Student: Which surface does this nanobody cover on its target, a DZANK-type domain-containing protein from Bacillales?

Target: MIDSIEQRVPELQELKQQLNLAKEQRINLVIKLGEITLGQLRIDEVDISLLKNISDEIIHKDVIIYQTQNAITKFAAQLHHCPNCQQQVEESAKFCGNCGTLNPYFIDPNAQQVICNTCEQLIEAQHMYCPCCGVIQEGN

Starting nanobody: EVQLVESGGGVVQPGGSLRLSCVASRISVFLDDMAWYRQTPGNQRDWLATIDTGGDTAYADSVKGRFTVSRDNAKNTVYLQMNSLRPEDTALYYCRDTDGDYWGQGTLVTVSS

Predicted starting complex, target first:
């Protein structure tokens, strides 16, 4: 039996590298926001539109981070094996395609979802916060 | 470097309450799952509570119903509200960024009469 997990490790590692880079770029943008905000506060002149522009750049990084994290999760879930027959089972399959045993890794594709008003990502309706951009969810 | 700083520990009588704070720097507290642990001398750190990026929470059986983890993104702070404290809750309490594996320095809680 060829173990496809070993053949996919470089793809997972590339996703993790992309995630770390996006997080690092985000930190730099937050520092930029902080420096600009500090300067504005010292002259008592806050330009909200400038701060919102930087926030939008940060939201773009939030989206990249969120989508990359989701890709990593889906990739790792594809590595699960059926507890009965040991064949690989996809997270989207409710039953093992080889033996019919219930897939313990199944993620329900019918979970209720909503679009976040701030970052426009599709998120689960039950979350208190958007897991992408961190805003409080209102109007569930 | 990511920094997590716990505060709010102290001496309290049994049945009392405390709220611990964990202030983060160089990371937004909503980016990663955040957790609270505690440790007594000579033992491993015990997991207590986690708040995930979406705000969902989970608790160890020993603290369920007494402790509440929460987050205030505007203050970049994670909280642990501890109610109905018992002498066995005496420990050093740590905040953890679970995905980045960063820890704070800890804040001491002593429950004694």
């Amino acid at each position: 039996m060829i173990d496809s997990i070993e053949q996919r490790v470089p793809e997972l590692q590339e996703l993790k590298q992309q995630l770390n880079l996006a997080k690092e770029q985000r930190i730099n943008l937050v520092i930029k926001l902080g420096e600009i905000t500090l300067g504005q506060l010292r002259i008592d002149e806050v330009d909200i539109s400038l701060l919102k522009n930087i926030s939008d750049e940060i939201i773009h990084k939030d989206v990249i981070i969120y989508q990359t994290q989701n890709a990593i999760t889906k990739f790792a879930a594809q590595l699960h094996h059926c507890p009965n027959c040991q064949q690989q089972v996809e997270e989207s399959a409710k039953f093992c395609g080889n033996c019919g045993t219930l897939n313990p890794y199944f993620i329900d594709p019918n979970a209720q979802q909503v679009i976040c008003n701030t970052c426009e990502q599709l998120i689960e309706a039950q979350h208190m916060y958007c897991p992408c951009c961190g805003v409080i969810q209102e109007g569930n | 470097e990511v920094q997590l700083v716990e505060s709010g520990g102290g001496v309290v009588q049994p049945g009392g309450s405390l709220r611990l704070s964990c202030v983060a720097s160089r990371i937004s507290v909503f980016l990663d799952d955040m957790a609270w642990y505690r440790q007594t001398p000579g033992n491993q750190r015990d997991w207590l509570a986690t708040i995930d990026t979406g705000g969902d929470t989970a608790y160890a059986d020993s603290v369920k119903g007494r402790f509440t983890v929460s987050r205030d993104n505007a203050k970049n702070t994670v909280y642990l509200q501890m109610n109905s404290l018992r002498p066995e809750d005496t420990a050093l309490y740590y905040c953890r960024d679970t995905d980045g594996d960063y820890w704070g320095q800890g804040t001491l809680v002593t429950v004694s009469s």

Tutor: It spans a helical patch around the target's Lys23 and Arg26 and a cysteine-rich loop running from Met128 to Gly134. Numbering is sequential along each chain, so nanobody positions follow no antibody scheme. All structures and binding changes here are computed, with none measured experimentally. Each mutant is compared with the parent, the best design so far.

Student: The first mutant is D33T+G54Y. In CDR1, Asp33 has no steady contact; in CDR2, Gly54 forms backbone hydrogen bonds with the target's Met128 and Tyr129. What happens?

Tutor: Predicted binding is improved, and this becomes the parent. Tyr54 keeps those bonds, packs against the target's Glu124, His127 and Pro131, and hydrogen-bonds to the Glu124 backbone. The binder's Asp56 gains a hydrogen bond to His127, while Thr33 only grazes the target. The ring plausibly fills unused space, though neither substitution is tested alone.

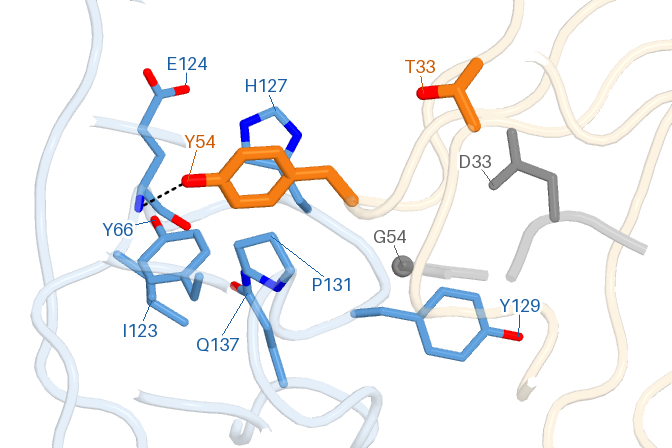
D33T+G54Y near target Glu124, His127, Tyr129 and Pro131, with old side chains gray, new ones orange and target residues blue. Throughout, dashed lines are the polar contacts of just the one model drawn; a bond that most other predictions lack is treated as absent in the text.

Student: And F30Y+L31I, in CDR1? Phe30 rests on the target's Cys133 and Gly134, and Leu31 on its Arg26.

Tutor: The modelled interface improves, so both are kept. Tyr30 retains that packing, leans on the target's Asp62, and hydrogen-bonds to Arg26 and Asp62. Ile31 still meets Arg26, although the binder's Asn73 loses its packing on Tyr129. A hydroxyl suits those charged neighbours, but the credit belongs to the pair.

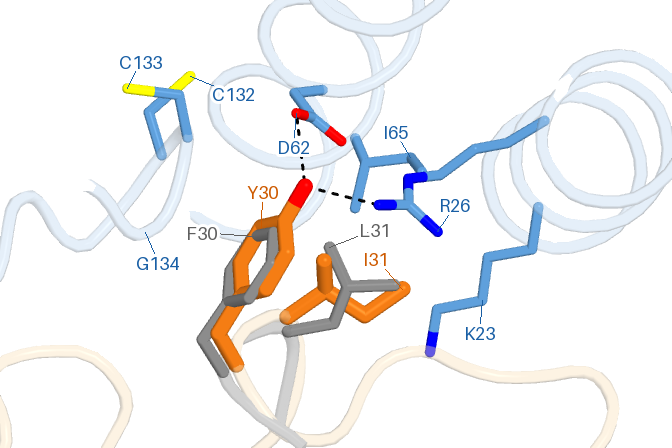
F30Y+L31I beside target Arg26, Asp62, Cys133 and Gly134.

Student: What about A58V? This CDR2 alanine touches the target's Phe95.

Tutor: It is predicted to improve binding and joins the parent. Val58 sits against the target's Leu102 and Pro104 instead, and the binder's framework Trp47 now reaches Asn84 and Thr101. A larger nonpolar side chain probably fits this hydrophobic patch more snugly.

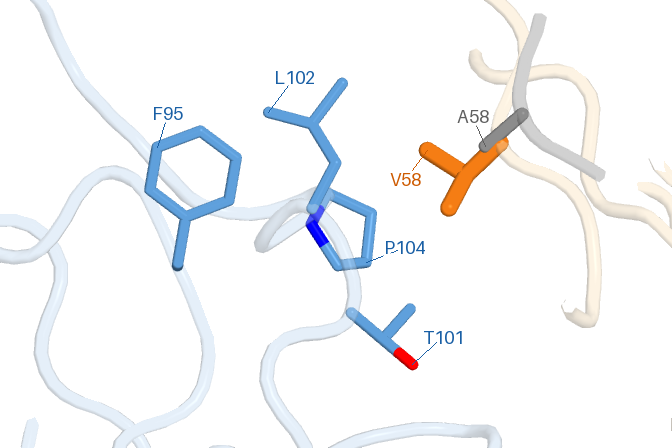
A58V with target Phe95, Thr101, Leu102 and Pro104.

Student: Next is D52T, where the CDR2 aspartate has no consistent partner.

Tutor: Predicted binding improves, and Thr52 is carried forward. It packs on the target's Pro104. Its methyl group likely suits the proline ring better than a carboxylate, which is costly to shield from water.

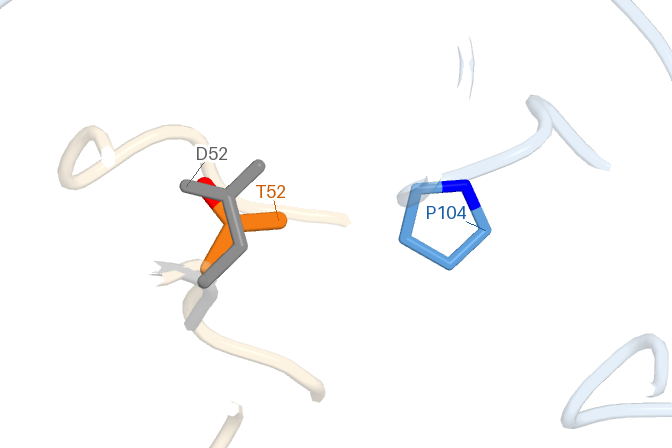
D52T next to target Pro104.

Student: How does I31F fare? Ile31 lies against the target's Arg26.

Tutor: The modelled interface deteriorates sharply, and Ile31 stays. No reliable binding pose emerges, so there are no new contacts to read. Since leucine and isoleucine both fit here, the rigid ring may be too bulky.

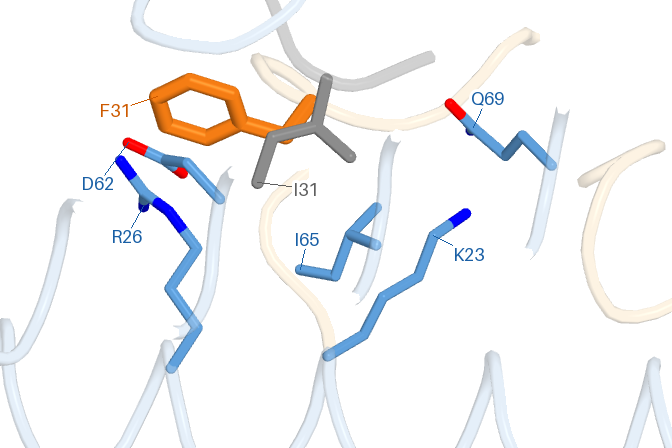
I31F among target Lys23, Arg26, Asp62, Ile65 and Gln69.

Student: And D32R? In the parent, this CDR1 aspartate forms a salt bridge with the target's Lys23 and a hydrogen bond with its Gln69.

Tutor: Predicted binding is greatly reduced, with no trustworthy placement, so Asp32 remains. Arginine would put a long, positive side chain beside the lysine, probably turning attraction into repulsion.

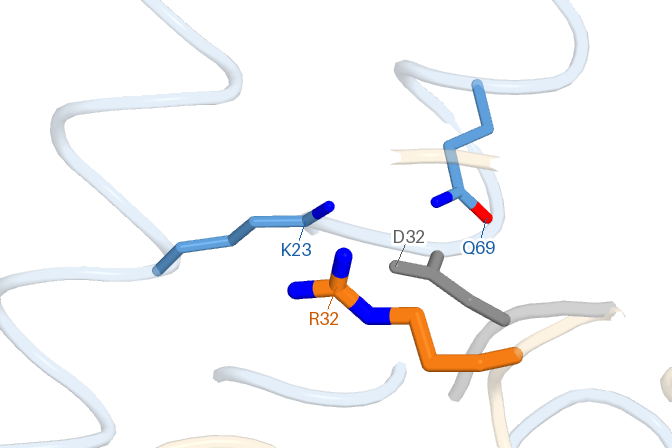
D32R, overlaid on the parent's pose, near target Lys23 and Gln69.

Student: Then Y54K. Tyr54 packs on the target's Glu124, His127 and Pro131, besides hydrogen-bonding to its backbone.

Tutor: This is predicted to impair binding severely, and the parent stands. The complex is too uncertain to interpret. Lysine might seem a match for Glu124, but it gives up the ring's broad packing. Even glycine allowed docking here, so the added charge may itself be unwelcome.

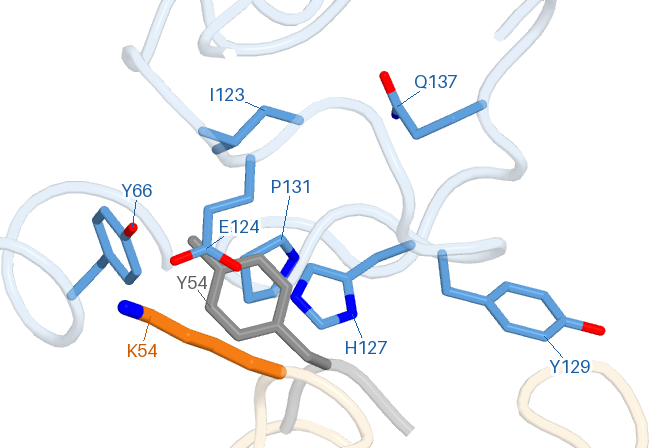
Y54K near target Glu124, His127, Tyr129 and Pro131.

Student: What of D32E+T53N? Asp32 engages the target's Lys23 and Gln69, while Thr53, in CDR2, rests on its Pro131.

Tutor: Predicted binding falls steeply, and neither is adopted. Glu32 keeps the salt bridge but lacks the Gln69 bond. Asn53 still packs on Pro131 and adds a hydrogen bond to its backbone, and the binder's Tyr30 picks up Cys132. These contacts hardly explain so large a drop, and either substitution could be responsible.

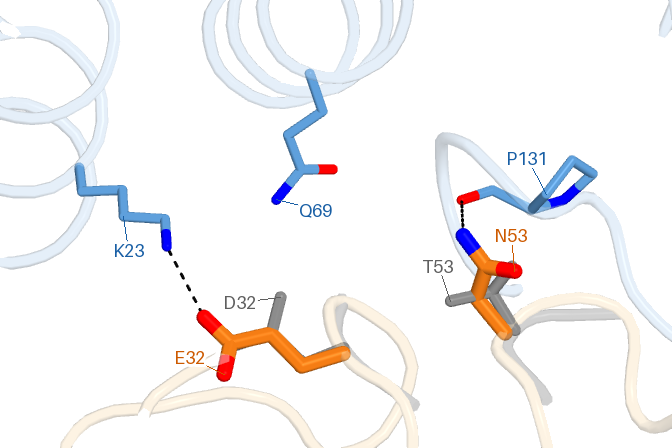
D32E+T53N with target Lys23, Gln69 and Pro131.

Student: Now Y30R+T53V. Tyr30 links the target's Arg26 and Asp62 to its Cys133 and Gly134, and Thr53 touches Pro131.

Tutor: The modelled interface deteriorates badly, leaving no credible pose, and the parent is retained. Arginine removes the aromatic ring, and valine removes threonine's hydroxyl. This mutant alone cannot tell us which matters.

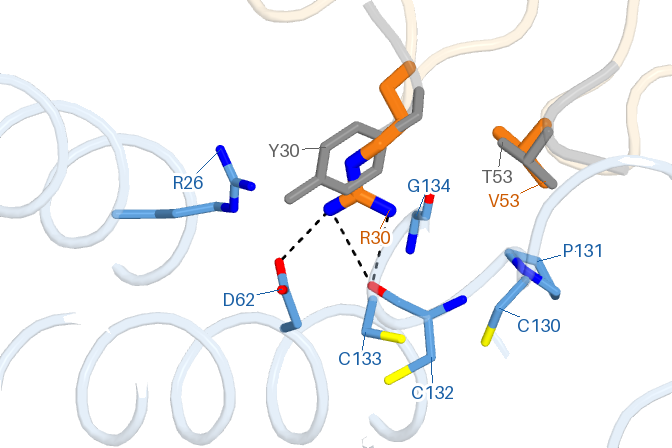
Y30R+T53V near target Arg26, Asp62, Pro131 and Cys133.

Student: And Y30F+Y54W? Tyr30 hydrogen-bonds to the target's Arg26 and Asp62; Tyr54 lies along its Glu124, His127 and Pro131.

Tutor: Predicted binding is much reduced, without a dependable pose, so both tyrosines stay. Phenylalanine cannot make the hydroxyl's bonds, and tryptophan may crowd its site. Earlier designs docked with Phe30, which casts some suspicion on Trp54, but the effects are not separated.

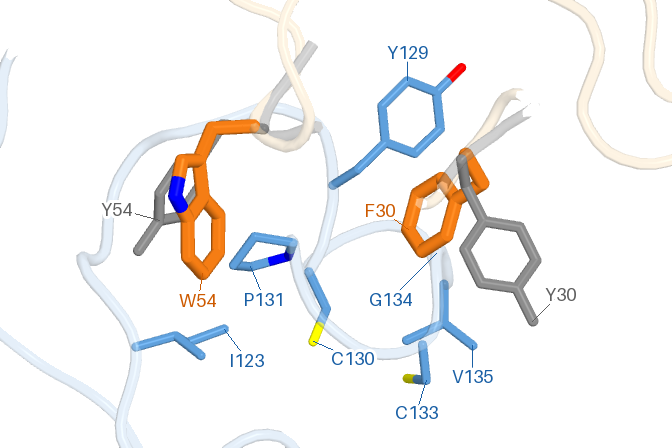
Y30F+Y54W, overlaid on the parent's pose, near target Ile123, Tyr129, Pro131 and Cys133.

Student: What does Y30R do by itself, replacing the tyrosine between the target's Arg26, Asp62 and cysteine-rich loop?

Tutor: It is predicted to impair binding heavily and is dropped. Again the docking is unresolved. Arginine could pair with Asp62, but would approach Arg26 and probably pack poorly on the loop. It suffices to account for the Y30R+T53V result, leaving valine's effect unknown.

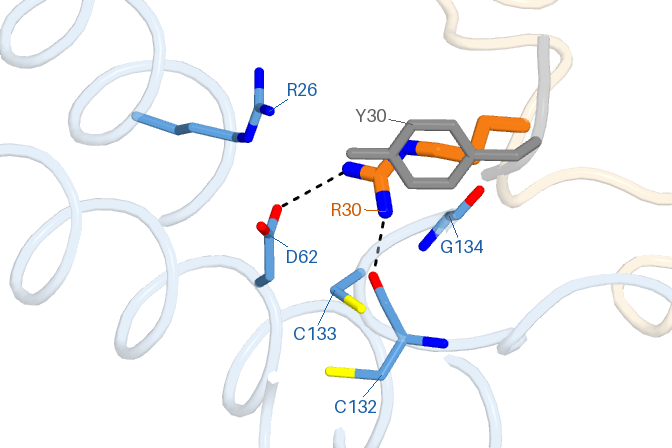
Y30R beside target Arg26, Asp62, Cys133 and Gly134.

Student: How about T33V? In the parent, Thr33 just brushes the target's Tyr105.

Tutor: Predicted binding is essentially unchanged, and the parent keeps threonine. Val33 makes the same glancing contact. With so little of this position engaged, exchanging a hydroxyl for a methyl seems to matter little.

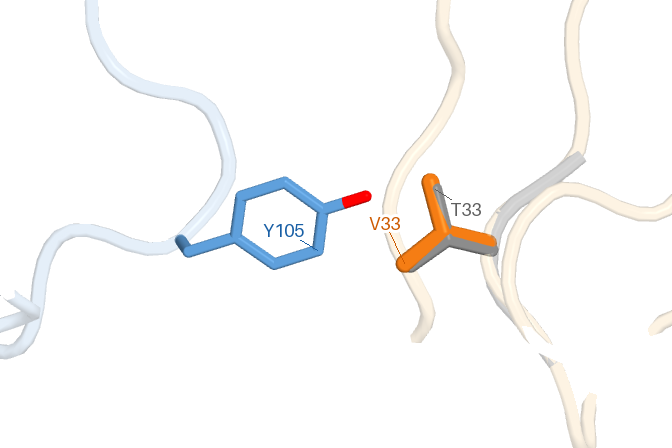
T33V next to target Tyr105.

Student: And I31L+T53S? Ile31 contacts the target's Arg26, and Thr53 its Pro131.

Tutor: Predicted binding is reduced, so both are set aside. Leu31 and Ser53 keep the same partners, so the contacts offer no clear explanation. Both lose branching next to the backbone, which might loosen the fit, but neither can be singled out.

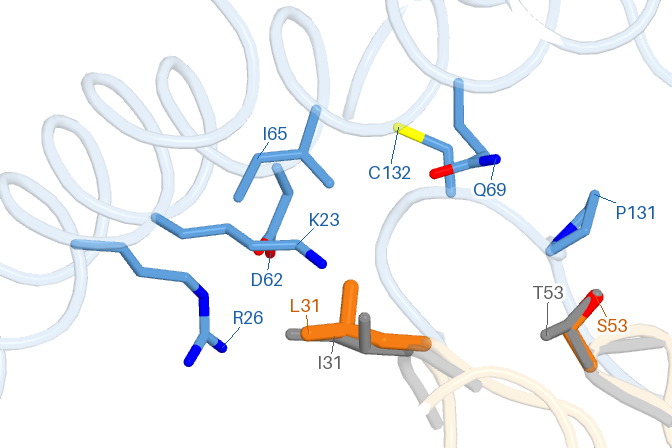
I31L+T53S near target Lys23, Arg26, Pro131 and Cys132.

Student: Consider Y30D+G55F. Tyr30 bonds to the target's Arg26 and Asp62, while Gly55, in CDR2, skims its Tyr129.

Tutor: The modelled interface deteriorates drastically, with no convincing pose, and the parent holds. Aspartate loses the ring and brings negative charge near Asp62, while phenylalanine could strain a turn that relies on glycine. Either might be enough.

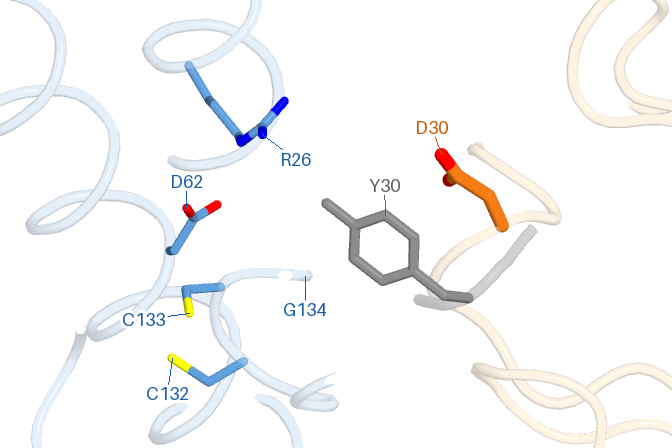
The Y30D substitution of this mutant, near target Arg26, Asp62, Cys133 and Gly134.

Student: What about Y30E, in place of the ring that packs on the target's Asp62, Cys133 and Gly134?

Tutor: Predicted binding is far weaker, and Tyr30 stays. No pose is well supported. Glutamate could attract Arg26, but it may repel Asp62 and offers no flat face to the loop.

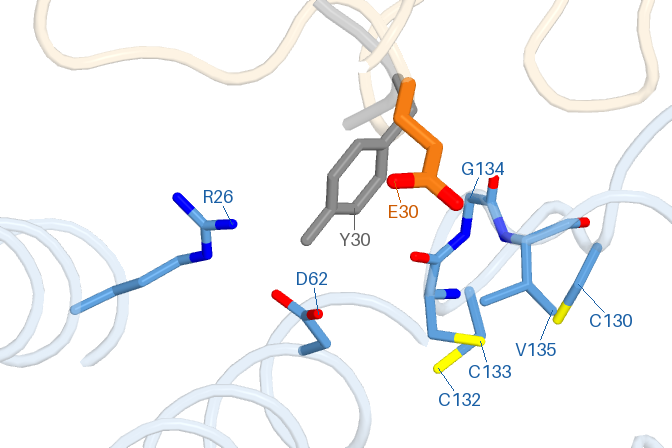
Y30E, overlaid on the parent's pose, near target Arg26, Asp62, Cys133 and Gly134.

Student: And Y30S? Tyr30 provides both that packing and hydrogen bonds to the target's Arg26 and Asp62.

Tutor: It is predicted to impair binding greatly, again without a reliable pose, and is not kept. Serine has a hydroxyl but is probably too short to span the site. Since an uncharged replacement also fares badly, losing the ring looks like the common cause.

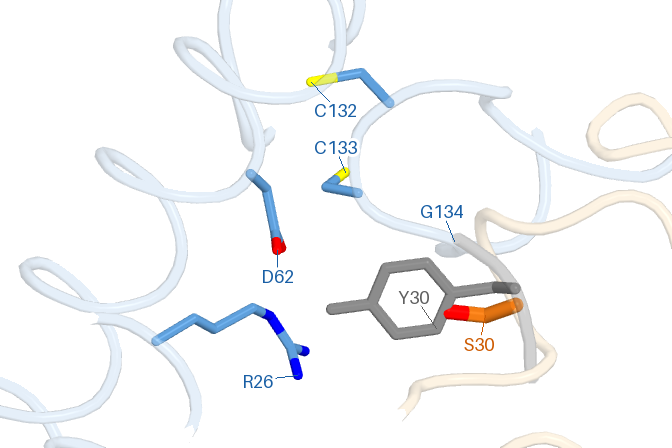
Y30S, overlaid on the parent's pose, near target Arg26, Asp62, Cys133 and Gly134.

Student: Which design comes out best overall?

Tutor: The one carrying F30Y+L31I+D33T+D52T+G54Y+A58V. Its predicted binding is greatly improved over the start, and its interface is modelled with confidence.

Final nanobody: EVQLVESGGGVVQPGGSLRLSCVASRISVYIDTMAWYRQTPGNQRDWLATITTYGDTVYADSVKGRFTVSRDNAKNTVYLQMNSLRPEDTALYYCRDTDGDYWGQGTLVTVSS

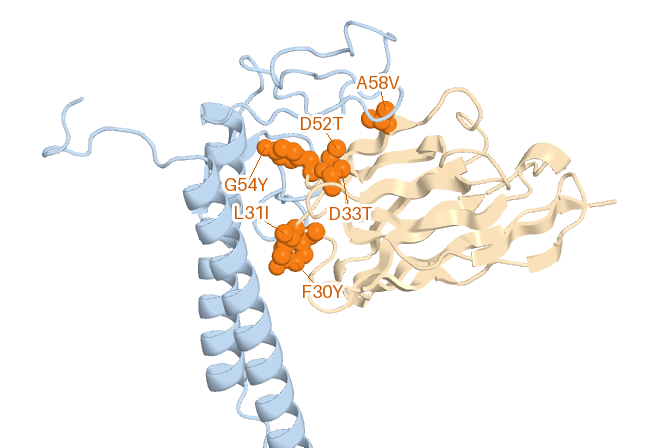
The whole final complex, with the target pale blue, the binder pale orange and side chains that differ from the start as orange spheres.

Student: So what does this target want from a binder?

Tutor: In CDR1, the predictions favor an aromatic ring at position 30, ideally a tyrosine linking the target's Arg26 and Asp62 to its cysteine-rich loop. They favor an aliphatic residue such as isoleucine at 31, against Arg26, and aspartate at 32, facing Lys23 and Gln69. Position 33 accepts threonine or valine.

In CDR2, they favor tyrosine at 54, packing on the target's Glu124, His127 and Pro131 while its backbone pairs with Met128 and Tyr129. Thr52 and Val58 supply compact packing around the target's Pro104. Threonine is the safest choice at 53, although its replacements appear only in pairs. The binder's Ser28, Trp47, Asp56, Arg71 and Asn73 add supporting contacts.

The predictions argue against charged or small residues at 30, a bulky ring at 31, arginine at 32 and lysine at 54.